The target is a bacterial cytotoxin: MRVARDPQFIREFTALPKTMQERATQKLALFLENPRHPSLRVKKMEGRGNVWEARITRDYRFTFEIIGDLCKLRRIGTHDILKRP

The starting binder is a nanobody, numbered sequentially along its chain: EVQLVESGGGLVQPGGSLRLSCTASGMISGIYLMGWYRQAPGNQRELAATIFSSGSTNYADSVKGRFTISRDKNTVYLQMNSLKPEDTAVYYCHLFLLPLHEDVKAYWGQGTQVTVSS

Backbone model:
């Protein structure tokens, strides 16, 4: 599985608190190795086509879409990103 | 393409020290996290120490105060002091890249054995 990202994802990542950037990086590394890992709590978002969410912490999420064998990272931030994932 | 070349493992007595190094071959740009995970027989691979492209570091609680991670360009070092038998594991260098214009990538080294025995 290849993993790409939107420019928006990069901007939002760099805007995270430093400690959260580190935690997000650790979760993204886990996601690359095993996207089905239970701690990620991956679930498909209703009503948004092929968009999924994963958990970084209780309050922080990232979203992605799956296109064949490509995973495209979309948003990262507090759970507020789920309004426009 | 990036390759990670590790060195510095070995056999040491409790209380001893070892210094691991890991060099990333190739160009690294953008945001990255580089560091070391370790895996003892029968256990899951666990984080030992990491360093961000910014220079910020993070350590597992089990190694804080004894291990120091540092970076010089594309090489990271793990200074391991006051080693304990519980530190016995294969240590894997890890690189996570979040590049500006390419796919997200993660790379693993081949692993280097660290054995701490009395």
């Amino acid at each position: 599985m290849r993993v790409a990202r939107d420019p928006q994802f990069i901007r939002e990542f760099t805007a995270l608190p430093k400690t959260m950037q580190e935690r997000a990086t650790q979760k993204l590394a886990l996601f690359l190795e095993n996207p089905r890992h239970p701690s990620l709590r991956v679930k498909k978002m209703e009503g948004r086509g092929n968009v999924w969410e994963a958990r970084i912490t209780r309050d922080y999420r990232f979203t992605f879409e799956i296109i064949g064998d490509l995973c495209k990272l979309r948003r990262i931030g507090t759970h507020d990103i789920l309004k426009r994932p | 393409e990036v390759q990670l070349v590790e060195s510095g493992g070995g056999l040491v007595q409790p209380g001893g020290s070892l210094r691991l190094s890991c060099t990333a071959s190739g160009m690294i740009s953008g945001i990255y996290l580089m560091g070391w995970y370790r895996q003892a027989p029968g256990n899951q691979r666990e984080l030992a120490a990491t360093i961000f492209s910014s220079g910020s570091t993070n350590y597992a609680d089990s190694v804080k105060g004894r291990f120091t991670i540092s970076r010089d360009k594309n090489t990271v070092y793990l200074q391991m002091n006051s080693l304990k038998p519980e530190d016995t594991a294969v240590y894997y260098c890890h690189l996570f890249l979040l590049p500006l214009h390419e796919d997200v990538k993660a790379y693993w080294g081949q692993g280097t054995q660290v054995t701490v025995s009395s």

Nothing here is measured: every structure and every effect on binding is a computed prediction.

Q: Binder Phe96 rests against target Thr25, Leu28, Ala29 and Leu32, while Ser54 and Thr57 make no steady contact. Can I order Ser54Pro, Thr57Gln and Phe96Leu together without worrying about losing binding?

A: No, predicted binding drops sharply. The variant cannot be placed reliably on the target, so no single replacement can be blamed.

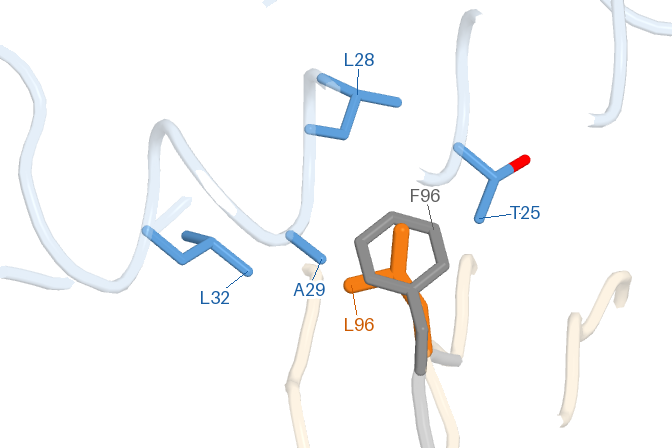
Phe96Leu is shown with target Thr25, Leu28, Ala29 and Leu32, the old side chain gray, the new one orange and the target's residues blue. Here and below, any dashes link polar atoms that lie close in one sampled model; the discussion ignores those that don't recur across predictions.

Q: Binder Ser54, in CDR2, has no regular partner on the target. How does Ser54Glu alone compare with the starting design?

A: It is predicted to underperform, and its position on the target is uncertain. This loop lies against target Glu22, so an added negative charge may be repelled.

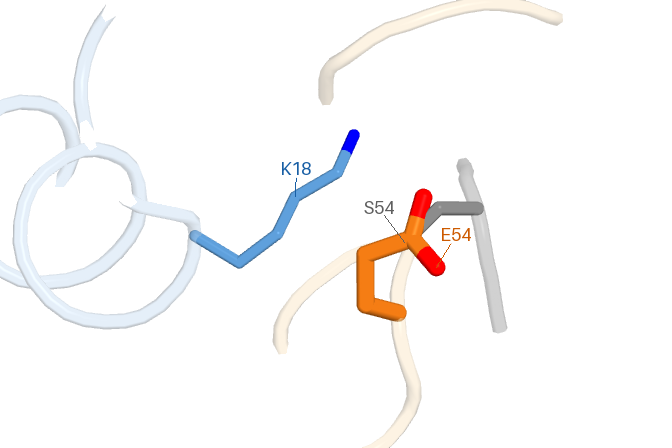
Ser54Glu is shown with target Lys18.

Q: Binder Phe52 touches target Gln21, Glu22 and Thr25, and Phe96 covers the helical patch from Thr25 to Leu32. Is Phe52Gln with Phe96Trp worth pursuing?

A: No, it is expected to bind worse, and no dependable arrangement emerges. Glutamine gives up nonpolar surface and tryptophan may crowd the helix, but either could be responsible.

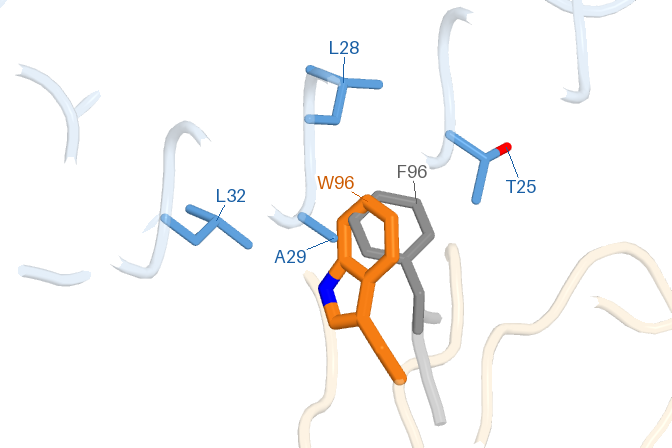
Phe96Trp is shown with target Thr25, Leu28, Ala29 and Leu32.

Q: Binder Phe96 covers that same patch, Asp103 forms a salt bridge with target Arg2, and Val104 pairs backbones with target Val3. Does combining Phe96Thr, Asp103Tyr and Val104Leu make a poorer binder?

A: Yes, a poorer one by prediction, with no trustworthy contacts to read. Tyrosine cannot keep the salt bridge and threonine offers less packing surface, both plausible costs.

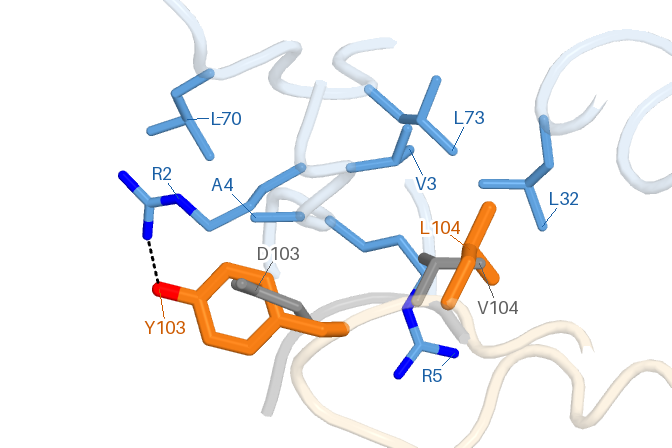
Val104Leu and Asp103Tyr are shown with target residues including Arg2, Val3, Arg5 and Leu32.

Q: Binder Phe96, in CDR3, still contacts target Thr25, Leu28, Ala29 and Leu32. Is Phe96Leu alone going to bind worse?

A: No, it is predicted to bind better and becomes the current lead. Leucine keeps all those contacts except Leu32. Binder Ser54 and Glu102 gain hydrogen bonds to target Glu22 and Arg5 respectively, while binder Leu100 loses its bond to Arg5. The smaller side chain may let the binder settle differently. The first round's loss therefore seems to involve the CDR2 replacements.

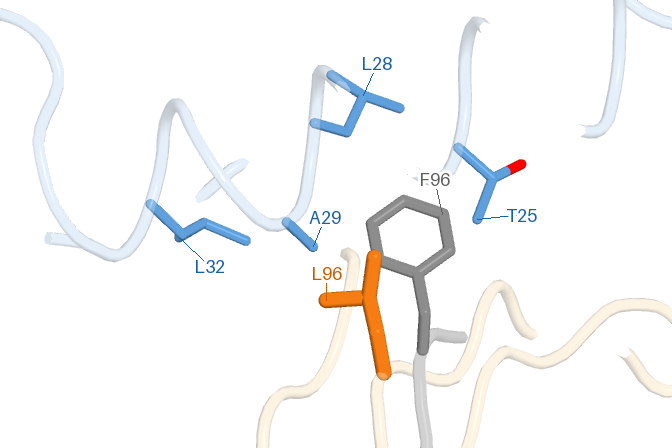
Phe96Leu is shown with target Thr25, Leu28, Ala29 and Leu32.

Q: In the current lead, Leu33 touches target Gln26, Ser56 hydrogen-bonds to target Glu22, and Leu98 meets target Phe13. Could you say whether Leu33His, Ser56Leu and Leu98Met together are favourable?

A: They are computed to be strongly unfavourable. The new residues touch target Thr25, Glu22 and Arg5 respectively. Both serine bonds to Glu22 disappear, and binder Leu96 leaves target Leu28 and Ala29. Depriving a carboxylate of polar partners probably contributes, though the replacements are not separated.

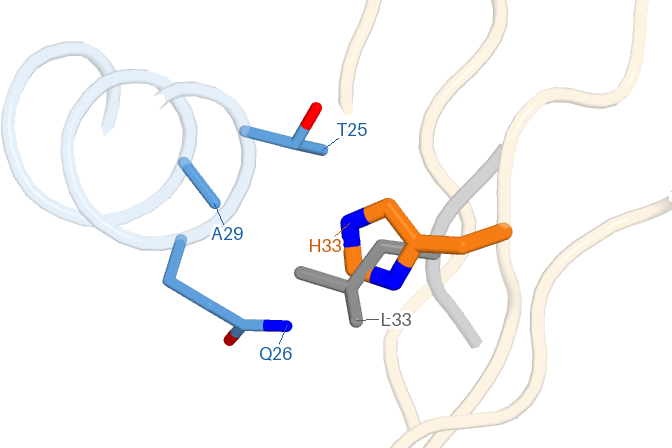
Leu33His is shown with target Thr25, Gln26 and Ala29.

Q: Binder Leu96 touches target Thr25, Leu28 and Ala29, Leu98 meets target Phe13, and Val104 lies against target Val3 and Arg5. Can I order Leu96Phe, Leu98Met and Val104Ile without risking binding?

A: Yes, binding is expected to improve, and all three carry forward. The restored Phe96 reaches target Leu32, Met98 spans target Phe13 and Thr25, and Ile104 keeps valine's contacts. Binder Trp108, in the framework, gains a hydrogen bond to target Glu33. Fuller nonpolar packing may explain the combined gain.

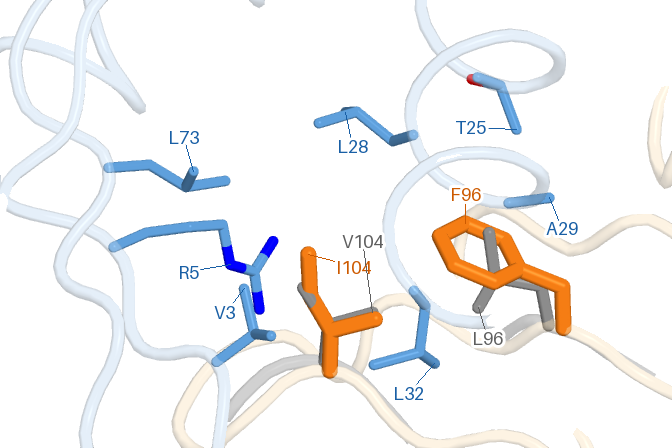
Leu96Phe and Val104Ile are shown with target residues including Val3, Arg5, Leu28 and Leu32.

Q: Binder Leu100 only grazes target Arg5, and its neighbour His101 has no lasting contact. How does Leu100Pro with His101Tyr compare with the current lead?

A: It is predicted to match the lead, which stays unchanged. Neither new residue engages the target, which probably explains the tolerance, although binder Trp108 loses its bond to target Glu33.

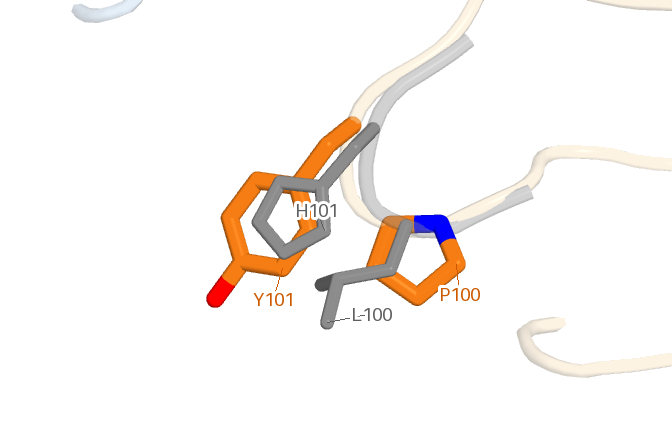
Leu100Pro and His101Tyr are shown, with no target residue near enough to draw.

Q: Binder Phe52 now lies against target Glu22, Thr25 and Gln26. Is Phe52Trp worth pursuing?

A: No, modelled binding is far worse. Tryptophan keeps Glu22 and Thr25 but loses Gln26, and binder Ser54 no longer bonds to Glu22. The larger ring may push CDR2 out of position.

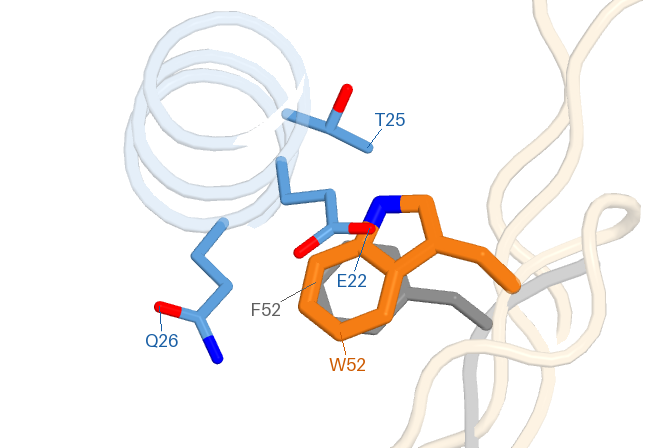
Phe52Trp is shown with target Glu22, Thr25 and Gln26.

Q: Binder Phe52 has those same three partners, and Leu100 brushes target Arg5. Is Phe52Leu with Leu100Pro a poorer binder than the current lead?

A: No, it is predicted to be better and takes the lead. Leu52 packs against target Glu22 and Thr25, while Pro100 makes no steady contact. Binder Ile31 reaches Thr25, and binder His94 gains a hydrogen bond to target Glu33. A compact leucine may allow closer seating, though proline could also help by stiffening CDR3.

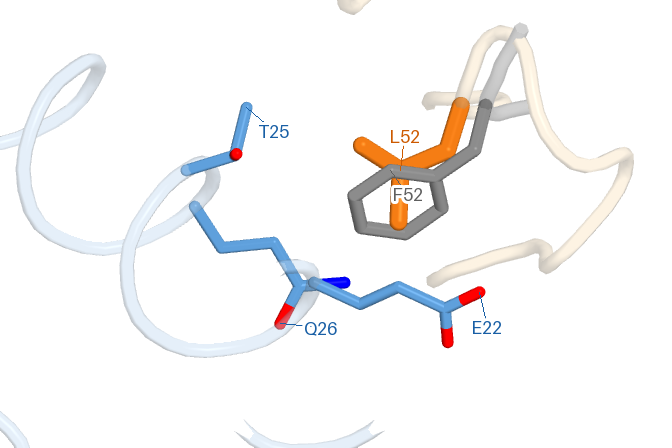
Phe52Leu is shown with target Glu22, Thr25 and Gln26.

Q: Binder Ile104 pairs backbones with target Val3 and packs against Val3 and Arg5. Is Ile104His going to bind worse?

A: Yes, far worse in the prediction. Histidine touches target Val3 and Leu32, but the backbone bond is gone, as are the bonds from binder Ser56 and His94. A polar ring probably suits this greasy site poorly.

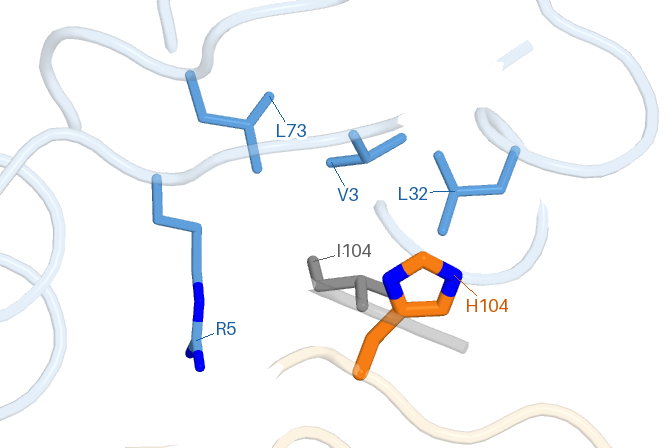
Ile104His is shown with target Val3, Arg5, Leu32 and Leu73.

Q: Binder Asn58 only just reaches target Gln26. Could you say whether Asn58Gln is favourable?

A: It is computed to be neutral and is not kept. The longer glutamine packs against Gln26, as binder Leu52 now does too, but contact there apparently adds little.

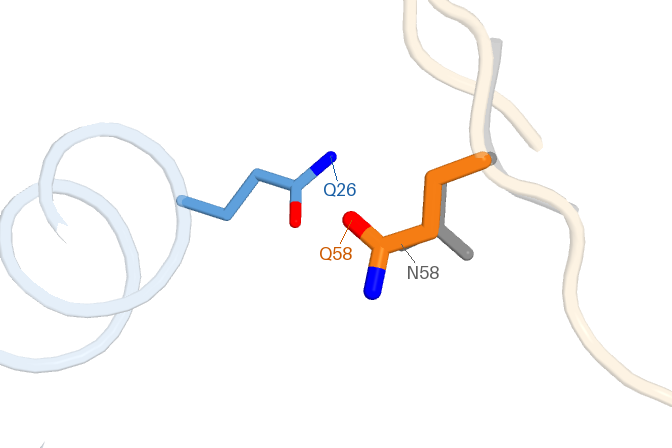
Asn58Gln is shown with target Gln26.

Q: Binder Leu52 touches target Glu22 and Thr25, Ser54 bonds to Glu22, and Phe96 covers the target's helical patch. Can I order Leu52Met, Ser54Phe and Phe96Glu without losing binding?

A: No, predicted binding falls steeply, and the complex cannot be modelled with confidence. Putting a charge beside target Leu28 and Leu32 is probably costly, as is removing the serine hydroxyl, but their shares are unknown.

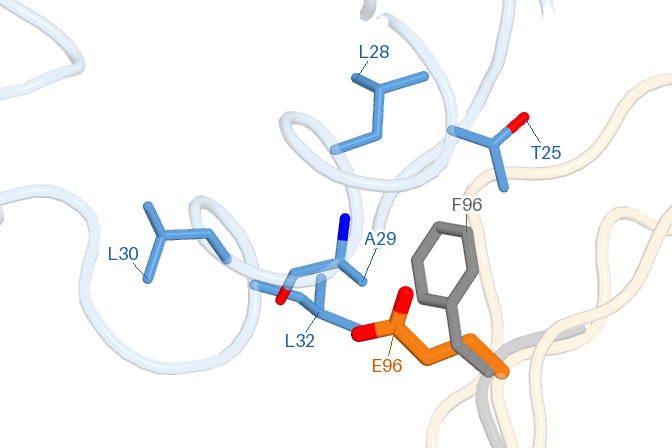
Phe96Glu, overlaid on the earlier design's pose, is shown with target Thr25, Leu28, Ala29, Leu30 and Leu32.

Q: Binder Ile31, in CDR1, touches target Phe13 and Thr25, Leu52 meets target Glu22 and Thr25, and Pro99 makes a backbone hydrogen bond to target Arg5. How do Ile31Leu, Leu52Ile and Pro99Arg together compare with the current lead?

A: They are predicted to underperform it by a wide margin. All those contacts survive and Ile52 adds target Gln26, although binder Trp108 loses its bond to target Glu33. The contacts do not explain so large a drop.

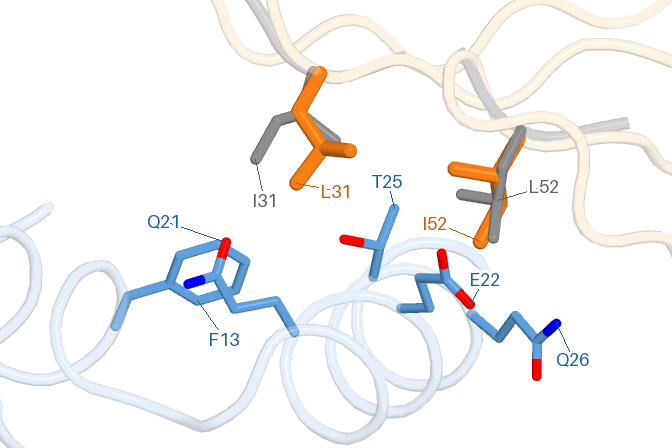
Leu52Ile and Ile31Leu are shown with target Phe13, Gln21, Glu22, Thr25 and Gln26.

Q: Binder Leu52 sits on target Glu22 and Thr25, and Phe96 on target Thr25, Leu28, Ala29 and Leu32. Is Leu52Phe with Phe96Leu worth pursuing?

A: No, it is expected to bind worse. Phe52 adds target Gln26, but Leu96 misses Leu28 and Leu32, and the contacts recently gained by binder Ile31 and His94 vanish. Since Phe96Leu helps on its own in the starting design, either its value depends on its neighbours or the cost lies with Phe52.

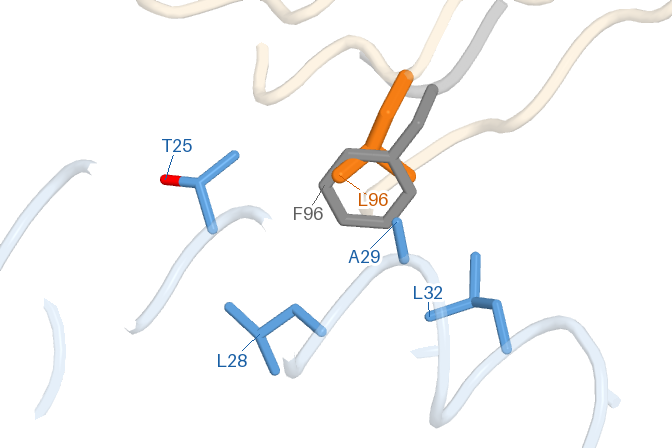
Phe96Leu is shown with target Thr25, Leu28, Ala29 and Leu32.

Q: Binder Ile31 contacts target Phe13 and Thr25, Ser54 bonds to target Glu22, and Ile104 pairs with target Val3. Do Ile31Val, Ser54Pro and Ile104Glu make a poorer binder?

A: Yes, much poorer by prediction, with no reliable placement. Proline lacks serine's hydroxyl and glutamate brings charge to a largely nonpolar site, so several causes are plausible.

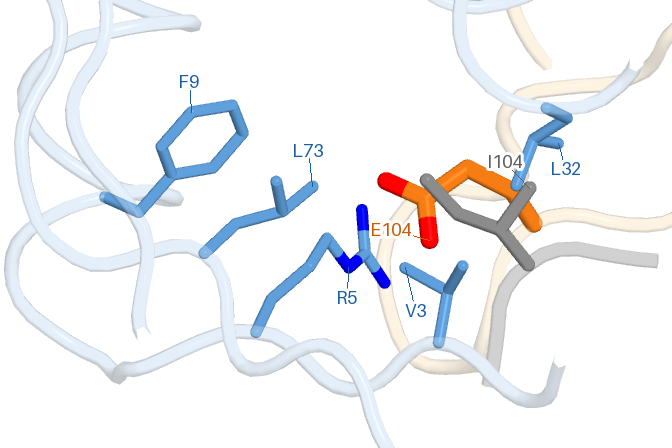
Ile104Glu is shown with target Val3, Arg5, Phe9, Leu32 and Leu73.

Q: Binder Ile104 lies along the target strand at Val3 and Arg5. Is Ile104Phe going to bind worse?

A: No, it is predicted to bind about equally, and the current lead stands. Phenylalanine keeps the backbone bond and packing, and also reaches target Leu28 and Leu73. The site seems to accept extra nonpolar bulk without rewarding it.

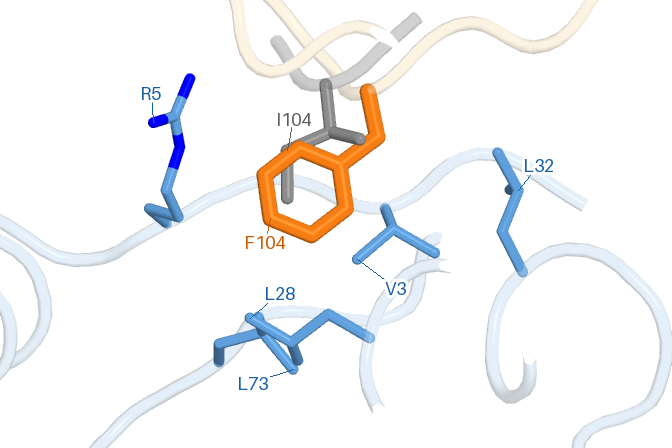
Ile104Phe is shown with target Val3, Arg5, Leu28, Leu32 and Leu73.

The best design carries Phe52Leu, Leu98Met, Leu100Pro and Val104Ile. It is predicted to bind far better than the start, with a confidently modelled interface.

Its sequence is: EVQLVESGGGLVQPGGSLRLSCTASGMISGIYLMGWYRQAPGNQRELAATILSSGSTNYADSVKGRFTISRDKNTVYLQMNSLKPEDTAVYYCHLFLMPPHEDIKAYWGQGTQVTVSS

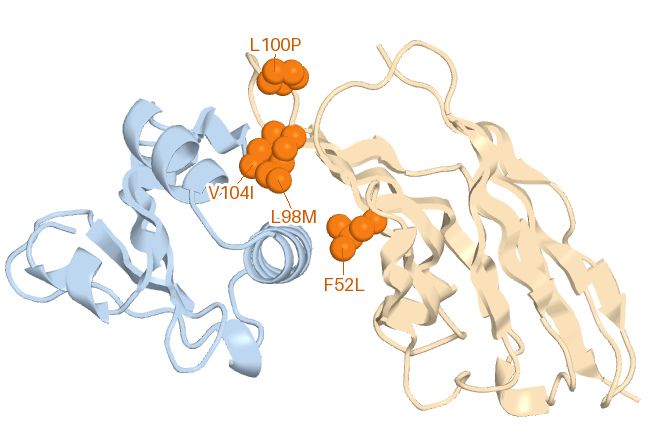
The final complex is shown with the target pale blue, the binder pale orange and the side chains that differ from the start as orange spheres.

Against this target, the predictions favour nonpolar packing bordered by hydrogen bonds. Binder position 96 needs a hydrophobic side chain for target Thr25, Leu28, Ala29 and Leu32: phenylalanine in the best design, though leucine does better in the starting one. Binder Ile31 and Met98 cover target Phe13 and Thr25. Position 104 suits a nonpolar residue, such as isoleucine or phenylalanine, that preserves backbone pairing with target Val3, and position 52 suits leucine.

Around this core, the favoured design keeps binder Ser54 and Ser56 on target Glu22, His94 and Trp108 on target Glu33, Asp103 on target Arg2, and backbone bonds from Pro99 and Glu102 to target Arg5. Binder positions 58, 100 and 101 tolerate the replacements tried. The predictions argue directly against tryptophan at 52, glutamate at 54 and histidine at 104. Polar residues at 96, proline at 54, glutamate at 104 and loss of the salt bridge also look risky, though that evidence comes only from combined replacements.